Side-chain requirements of a nanobody designed against a Chromobacteriaceae phosphohydrolase

The target was a phosphohydrolase from Chromobacteriaceae: MRSAFVQTASGRYLDVQDPQPDDIDIADIAHHLAHLCRFGGACRQYYSEAEHAVRMAEILPPRLKLAGLLYGAAKAYAGEAVRPGGRPVRAATQADGGGGGALRPAPVGRRQGRAGDGRRRLLATERRDLMPPDNIEWPILTGVQPLAERIWPMTIAQALASFCAVYEQCRAWSSSAQIRLRQPSVR

The starting binder was a nanobody, numbered sequentially along the chain shown: EVQLVESGGGLVKPGGSLRLSCAASGFFFFLYAMAWFRQAPGKEREFVSAINMGGNTDYADSVKGRFTISRDNAKNSLYLQMNSLRAEDTAVYYCARPAAIGNRDLRTGFAYWGQGTLVTVSS

Computed backbone of the complex, before any changes:
């Protein structure tokens, strides 16, 4: 078996082809997403995947907030991996990225449509405020109104702290609500 | 739903002190700048003080050195300690939140308001 591993911010090693739940930690995810540029760095200013996740959680209704925060969590493990005795390789060779499934909230009432509407509005807002101007239609944004307020990006430190705080508060609400999660990594 | 509920207003003599509180609910309090505004009878609502998510503060010149804004993110609460009160501080004081997170301009962009708490400074 030829394993390739991504080292995480906490020093753990996650096998990109067979990730184990014990190797996944929310603090690592927050750290990695805060250091990853959204849109691959095409924004005119630094804008992190962690900030995107925080903004998604904020605009979604309460029962969808945790799902919205964690939808892109697999990206936290999409980087260069190391093979024993070999060259580095691209982790999670795209499409769906590996390793995120243990962090996804358990599906409750599969309300993807409303999460999708919020996601499209945020995408339209991000395009308006952060992406280079262009004349190309994005079909996913047809008929979508962006949010009223302009995005002023957070720093890495703010995005990291905000992601963690939103996660903890959503867990607290889940403890008193009926939303159930697949177990994330213990921290 | 966003809710902001002010308390702590009252009647106080010049030179006295009051502490205003604002209880916030329905949103992630720690992601937002928060502010106090006030409106005296017959006047427009005016900026008093604001605090951003990182704890940086701004004050109107008329209150600087006398008023202190603070927040307690664990309690979802915003505070205004008002010392050395003067008659011209008499107003209804409002807690305010901007429409979006990450607001860099601490004086504008506020969209959600409480009902206000009356402060009267009188001999």

All structures and outcomes described here were computational predictions, and none was measured in an experiment.

1. The first step introduced G54D into CDR2 of the binder, and computed binding went up. Glycine had made no stable contact with the target, whereas the aspartate formed a hydrogen bond with target Q158. A carboxylate is a good acceptor for a glutamine amide, so this new bond probably accounted for the gain. The mutant became the current lead.

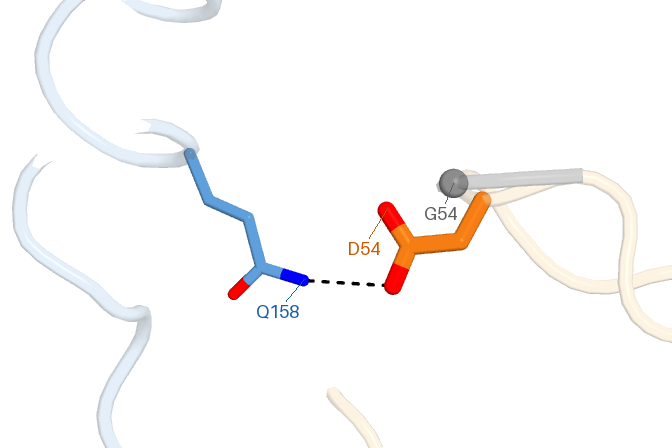
G54D beside target Q158, with the old side chain in gray, the new one in orange and the target in blue. These views use one predicted model apiece and draw its polar contacts as dashes; only those that persist from model to model count as bonds in the text.

2. With F30V+G102N, in CDR1 and CDR3, computed binding rose sharply. F30 had rested against target A165 and V166, and the smaller valine kept only the contact with A165. G102 had merely grazed target R55, but N102 hydrogen-bonded to the backbone of the target loop at W152 and P153 and lay against M154. Elsewhere, the backbone of binder F28 gained a hydrogen bond to target E58, and binder M53 settled against target M154 and Q158. Anchoring of the loop by the asparagine amide was a plausible cause, although the effects of the two mutations could not be separated. Both were carried forward.

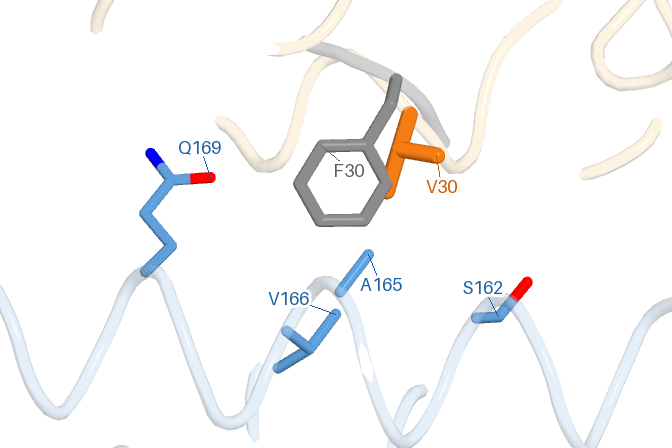
F30V, shown with target S162, A165, V166 and Q169.

3. The CDR3 mutations N103Y+R104P+F110Y raised computed binding. N103 had only brushed target W152, while Y103 made full contact with it, as might be expected of an aromatic ring beside an indole. P104 lay against W152 as the arginine had, and may also have stiffened the loop. Position 110 had no steady contact with either residue in place. Better coverage of W152 could explain the gain, but no mutation was tested alone, and all three entered the current lead.

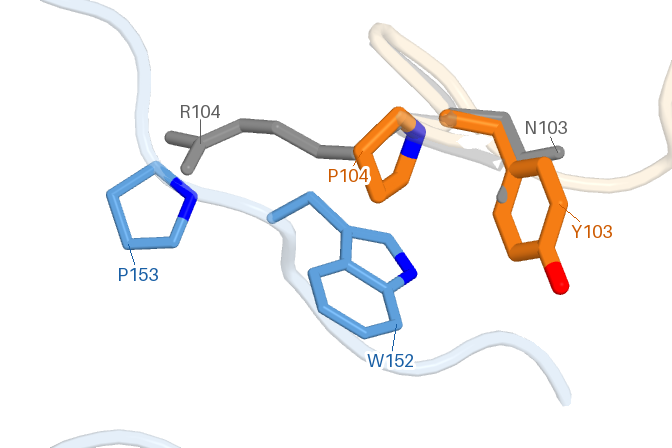
R104P and N103Y next to target W152 and P153.

4. Y32K+D54T changed CDR1 and CDR2 together, and computed binding fell steeply. Y32 had both lain against target E58 and hydrogen-bonded to it, and lysine replaced these interactions with a salt bridge. T54 still touched target Q158 but lacked the aspartate's hydrogen bond. Binder L31 gained contact with target S162, while the F28 backbone bond to target E58 and the M53 contact with target Q158 disappeared. The new charge pair apparently could not compensate for the combined losses, and neither mutation was kept.

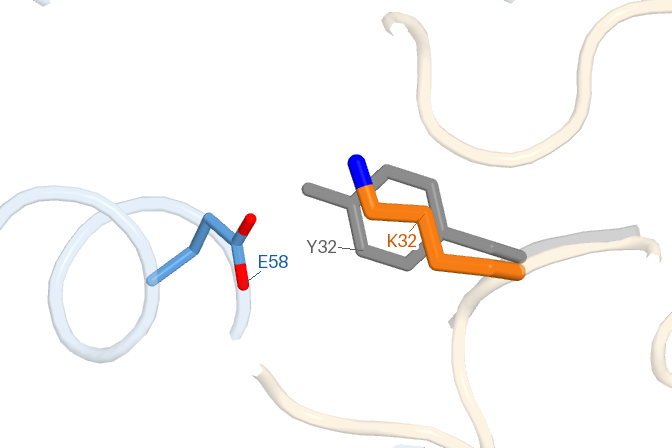
Y32K and target E58.

5. The single CDR1 mutation L31W sent computed binding far down. Leucine had sat against target E58 and V166. Tryptophan retained those contacts and also reached target V54, but the backbone of binder F28 lost its hydrogen bond to E58. The bulky indole may have shifted CDR1 on the target helices, at a cost greater than the value of its extra contact. The current lead retained leucine.

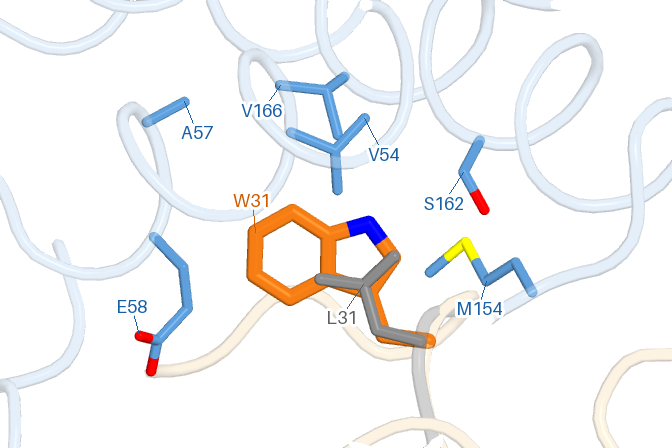
L31W among target V54, A57, E58, M154, S162 and V166.

6. After F28I+V30A+P104A, computed binding was much lower. In CDR1, F28 had occupied a helical patch formed by target A57, E58, K65, V166, Q169 and C170. Isoleucine preserved the backbone bond to E58 but no longer reached Q169 or C170. A30 scarcely met target A165, A104 lost the proline's contact with target W152, and binder M53 parted from target Q158. All three side chains had become smaller, so the decline probably reflected lost nonpolar contact, in unknown shares. The set was discarded.

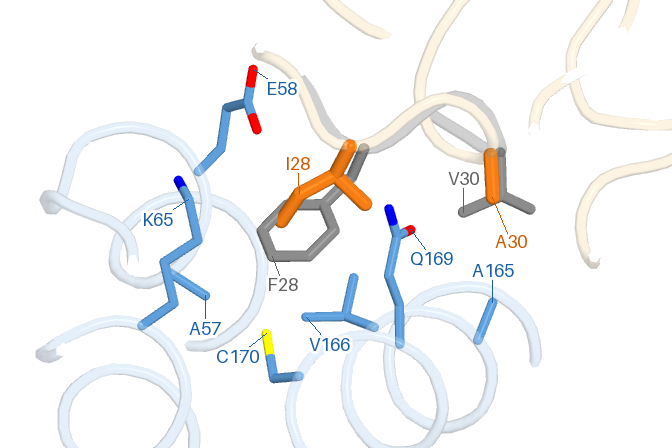
F28I and V30A with target A57, E58, K65, A165, V166, Q169 and C170.

7. The combination F28Y+A100L+P104R produced a large drop in computed binding. In the current lead, F28 filled its helical patch, A100 lay at the fringe of target E149, R150 and W152, and P104 rested on W152. The mutant could not be placed on the target with confidence, so there were no reliable new contacts from which to explain the drop or assign it to one mutation. None of the three was adopted.

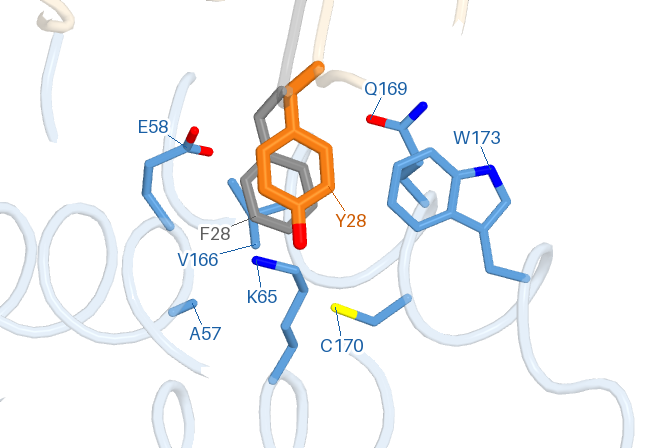
F28Y, drawn with target A57, E58, K65, V166, Q169, C170 and W173.

8. A33N+A99G, in CDR1 and CDR3, left computed binding essentially unchanged. Neither alanine nor asparagine at position 33 engaged the target steadily. Removing the methyl group at position 99 reduced the contact with target E149 to a light touch, and binder I101 lost its contact with target E58. These interactions therefore seemed to contribute little. The current lead stayed as it was.

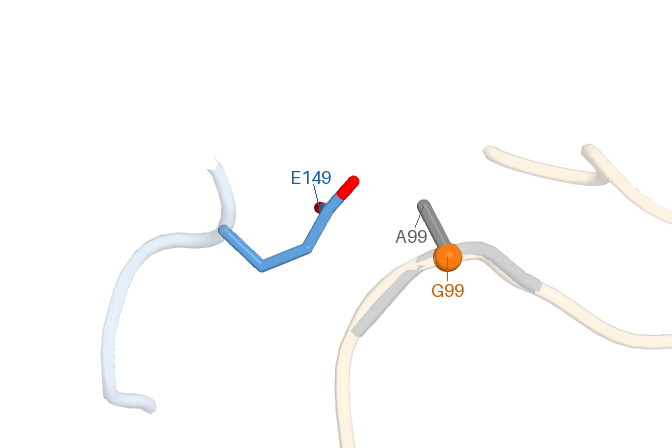
A99G near target E149.

9. When R97Y+N102Q was made in CDR3, computed binding went down. R97 had been in marginal contact with target E58, and the tyrosine found no steady partner. Q102 lay against target W152 and hydrogen-bonded to Q158, giving up the asparagine's bonds to the backbone of W152 and P153. Binder L31 gained target S162, but M53 lost target M154 and the F28 backbone lost its bond to E58. Glutamine's extra methylene may have carried the amide past the loop backbone, although removing a positive charge near E58 could also have mattered. The pair was not retained.

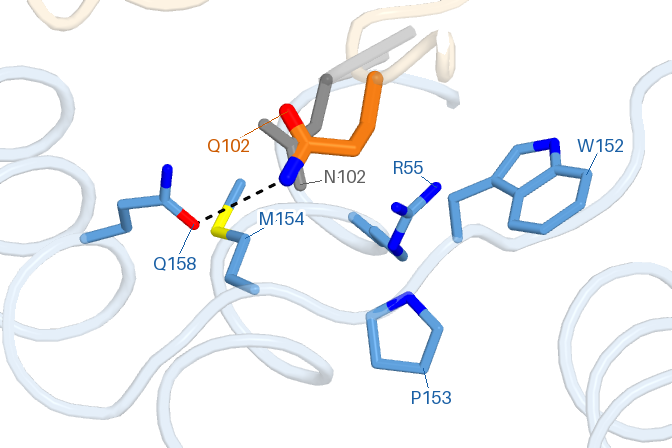
N102Q with target R55, W152, P153, M154 and Q158.

10. Y103F removed a hydroxyl group from CDR3, and computed binding held about level. Phenylalanine lay against target W152 just as tyrosine had, which suggested that the ring supplied the useful contact and that the hydroxyl was dispensable. Tyrosine remained in the current lead.

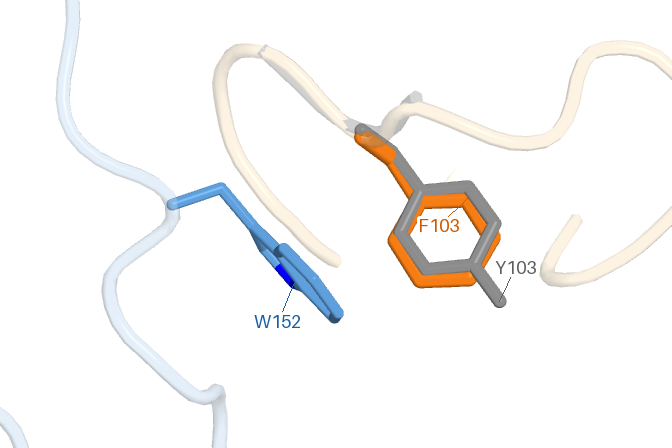
Y103F beside target W152.

11. The adjacent CDR1 mutations F27H+F28N lowered computed binding greatly. Position 27 only skimmed target E58 and Q169, both before and after. N28 kept the backbone hydrogen bond to E58 but lost all the side-chain contacts that phenylalanine had made across the helical patch. This pointed to position 28 as the likelier cause, since a small polar amide is a poor substitute for a broad nonpolar ring. Both mutations were set aside.

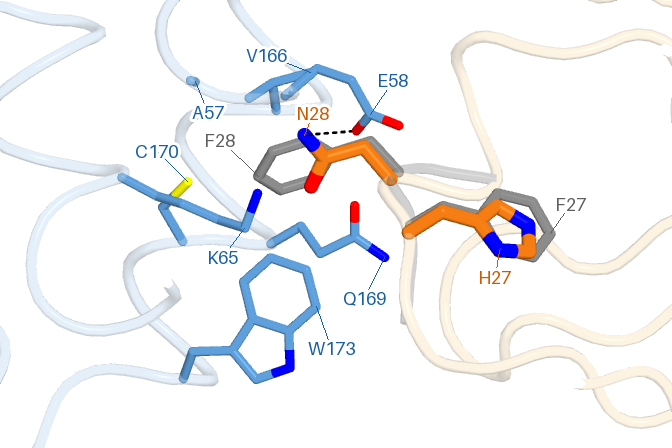
F28N and F27H with target A57, E58, K65, V166, Q169, C170 and W173.

12. F28T was tested alone, and computed binding again dropped sharply. Threonine preserved the backbone bond to target E58 and added a further hydrogen bond to that residue, but the ring's close fit against the helical patch was gone. This step isolated the importance of F28 and implied that an additional polar bond could not replace the surface its ring buried. The current lead kept phenylalanine.

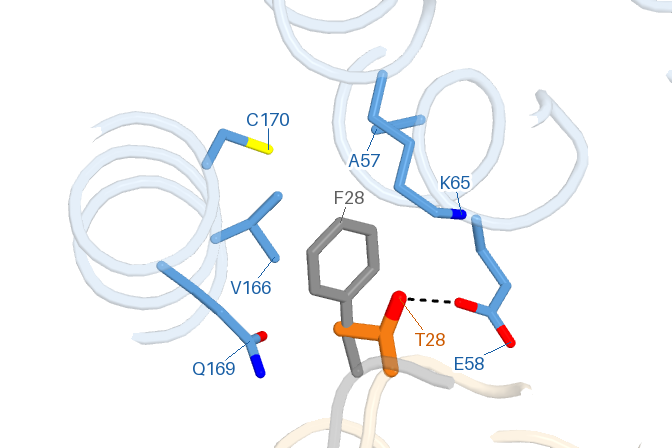
F28T among target A57, E58, K65, V166, Q169 and C170.

13. With L31M+N102Y, in CDR1 and CDR3, computed binding went down by a wide margin. Methionine kept leucine's contacts with target E58 and V166 and extended to target V54 and S162. Y102 lay against target Q158 and hydrogen-bonded to it, in place of the bonds to the backbone of W152 and P153. Binder M53 lost both target M154 and Q158, perhaps because the tyrosine crowded it out. As in step 9, a bond to Q158 seemed a poor exchange for the backbone bonds, though methionine's share was unknown. Neither mutation was carried forward.

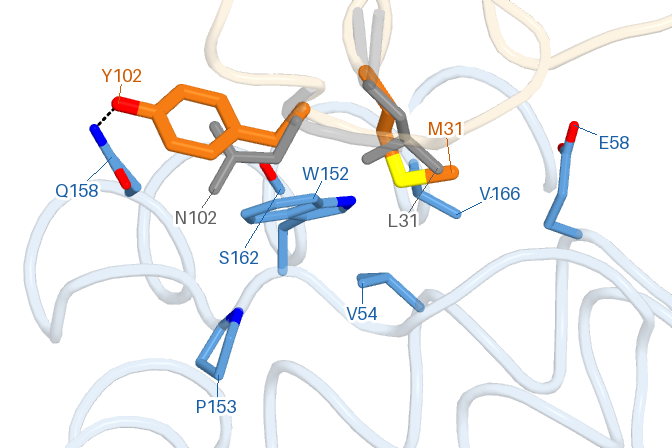
L31M and N102Y with target V54, E58, W152, P153, Q158, S162 and V166.

14. D54G+I101A reversed the first step and shortened a CDR3 side chain, and computed binding declined. Glycine lost the hydrogen bond to target Q158 and hardly reached that residue. I101 had rested against target R55 and E58, whereas alanine made only glancing contact with them and with W152. The backbone bond from binder F28 to E58 also disappeared. The result agreed with the benefit of aspartate in step 1, but left the separate value of I101 uncertain. The current lead was unchanged.

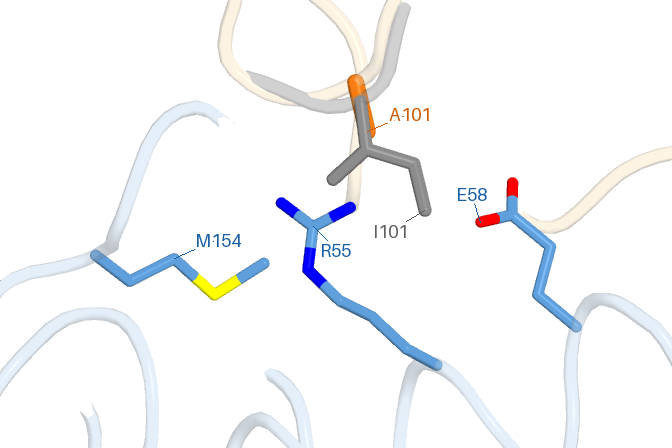
I101A near target R55, E58 and M154.

15. F28W+A99N+Y103I brought a steep fall in computed binding. W28 covered most of the phenylalanine's patch and hydrogen-bonded to target Q169, but lacked the backbone bond to E58. N99 only brushed target A148 and E149, and I103 retained little of the tyrosine's contact with target W152. Binder Y32 no longer lay against target E58, and M53 lost target M154 and Q158. The larger ring may have unsettled CDR1 while CDR3 loosened, but the contributions could not be resolved. All three mutations were dropped.

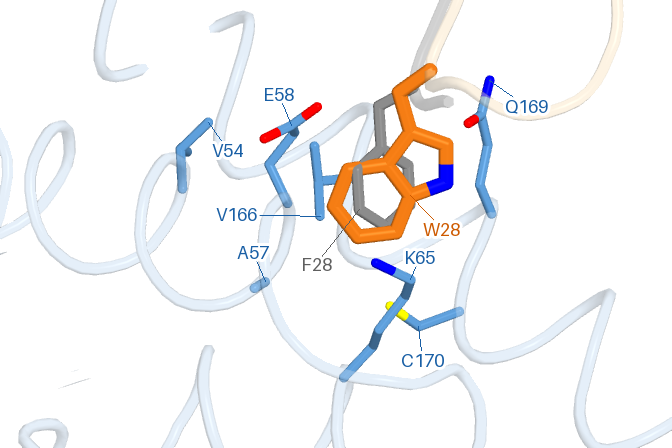
F28W, shown with target V54, A57, E58, K65, V166, Q169 and C170.

16. Following V30L+Y32Q+Y103P, computed binding went down. Leucine met target A165 as valine had. Q32, however, kept neither the tyrosine's hydrogen bond nor its close contact with target E58, and P103 only grazed target W152. Binder L31 gained target S162, while M53, A99 and I101 lost their contacts with target M154, E149 and E58, respectively. Removal of the two aromatic side chains seemed the most likely explanation, and the current lead was retained.

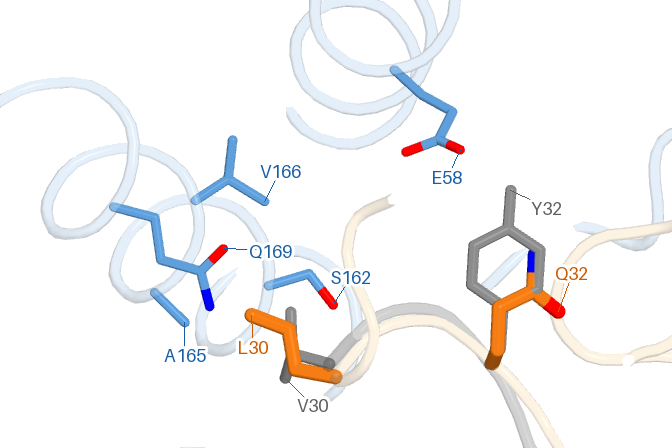
V30L and Y32Q with target E58, S162, A165, V166 and Q169.

17. V30T+D54G+N102H altered all three CDRs and reduced computed binding. Threonine, similar in shape to valine, maintained the contact with target A165, but G54 lost hold of target Q158. H102 left the backbone of target W152 and P153 to lie against M154 and Q158 and hydrogen-bond to S162. Binder M53 lost its own contacts with M154 and Q158, while binder L31 gained S162. The missing aspartate could have explained the decline by itself, so the effect of histidine remained unclear. The set was not adopted.

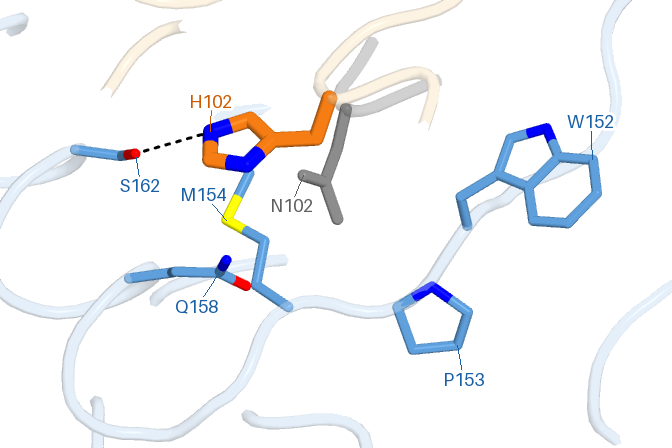
N102H with target W152, P153, M154, Q158 and S162.

18. The CDR3 mutation A99W moved computed binding down. Tryptophan lay against target E149, as alanine had, and found no additional partner, while binder I101 lost contact with target E58. Because the same loss had been tolerated in step 8, the contacts did not explain the decline well. The indole may simply have been too bulky for this position. Alanine was kept.

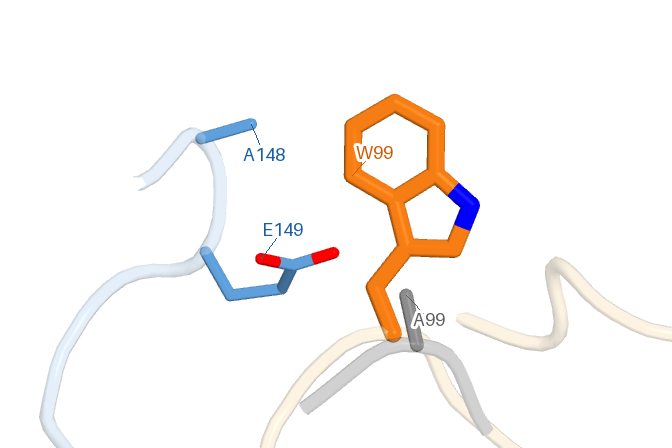
A99W beside target A148 and E149.

The best design overall was the one reached in step 3, which carried F30V+G54D+G102N+N103Y+R104P+F110Y. Its computed binding was far above that of the starting nanobody, and its interface was predicted with confidence.

Its sequence was: EVQLVESGGGLVKPGGSLRLSCAASGFFFVLYAMAWFRQAPGKEREFVSAINMDGNTDYADSVKGRFTISRDNAKNSLYLQMNSLRAEDTAVYYCARPAAINYPDLRTGYAYWGQGTLVTVSS

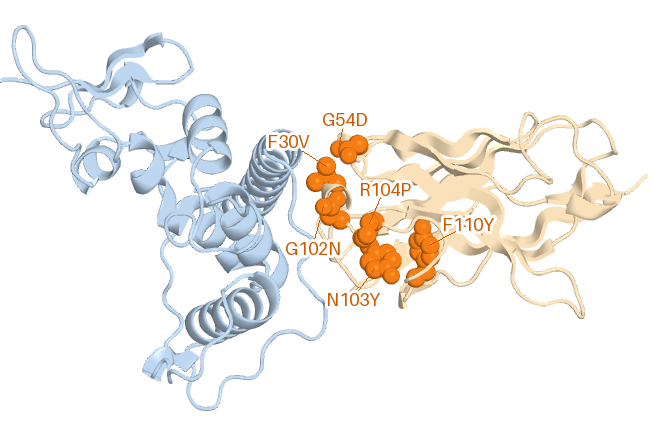
The final complex, with the target in pale blue, the binder in pale orange and the side chains that differ from the start as orange spheres.

Taken together, the predictions favored a binder that held the target helices with CDR1 and the loop around target W152 with CDR3. In CDR1, they favored phenylalanine at position 28 to cover the patch around target V166, leucine at 31, and tyrosine at 32 to offer target E58 both a ring and a hydrogen bond. Position 30 reached target A165 with valine, leucine or threonine. In CDR2, they favored aspartate at 54 as a partner for target Q158, with binder M53 lying alongside. In CDR3, the preferred residues were asparagine at 102 for the backbone of target W152 and P153, and tyrosine or phenylalanine at 103 against W152, supported by binder I101 and P104. The evidence for positions 30, 32, 101, 102 and 104 came only from combined mutations and was correspondingly less certain.

The predictions disfavored small polar residues at binder position 28, tryptophan at 31 or 99, and combinations that removed the rings at 32 or 103 or put a longer side chain at 102. They generally favored preserving the aromatic contacts and backbone hydrogen bonds over trading them for extra bulk, a salt bridge or a new side-chain hydrogen bond.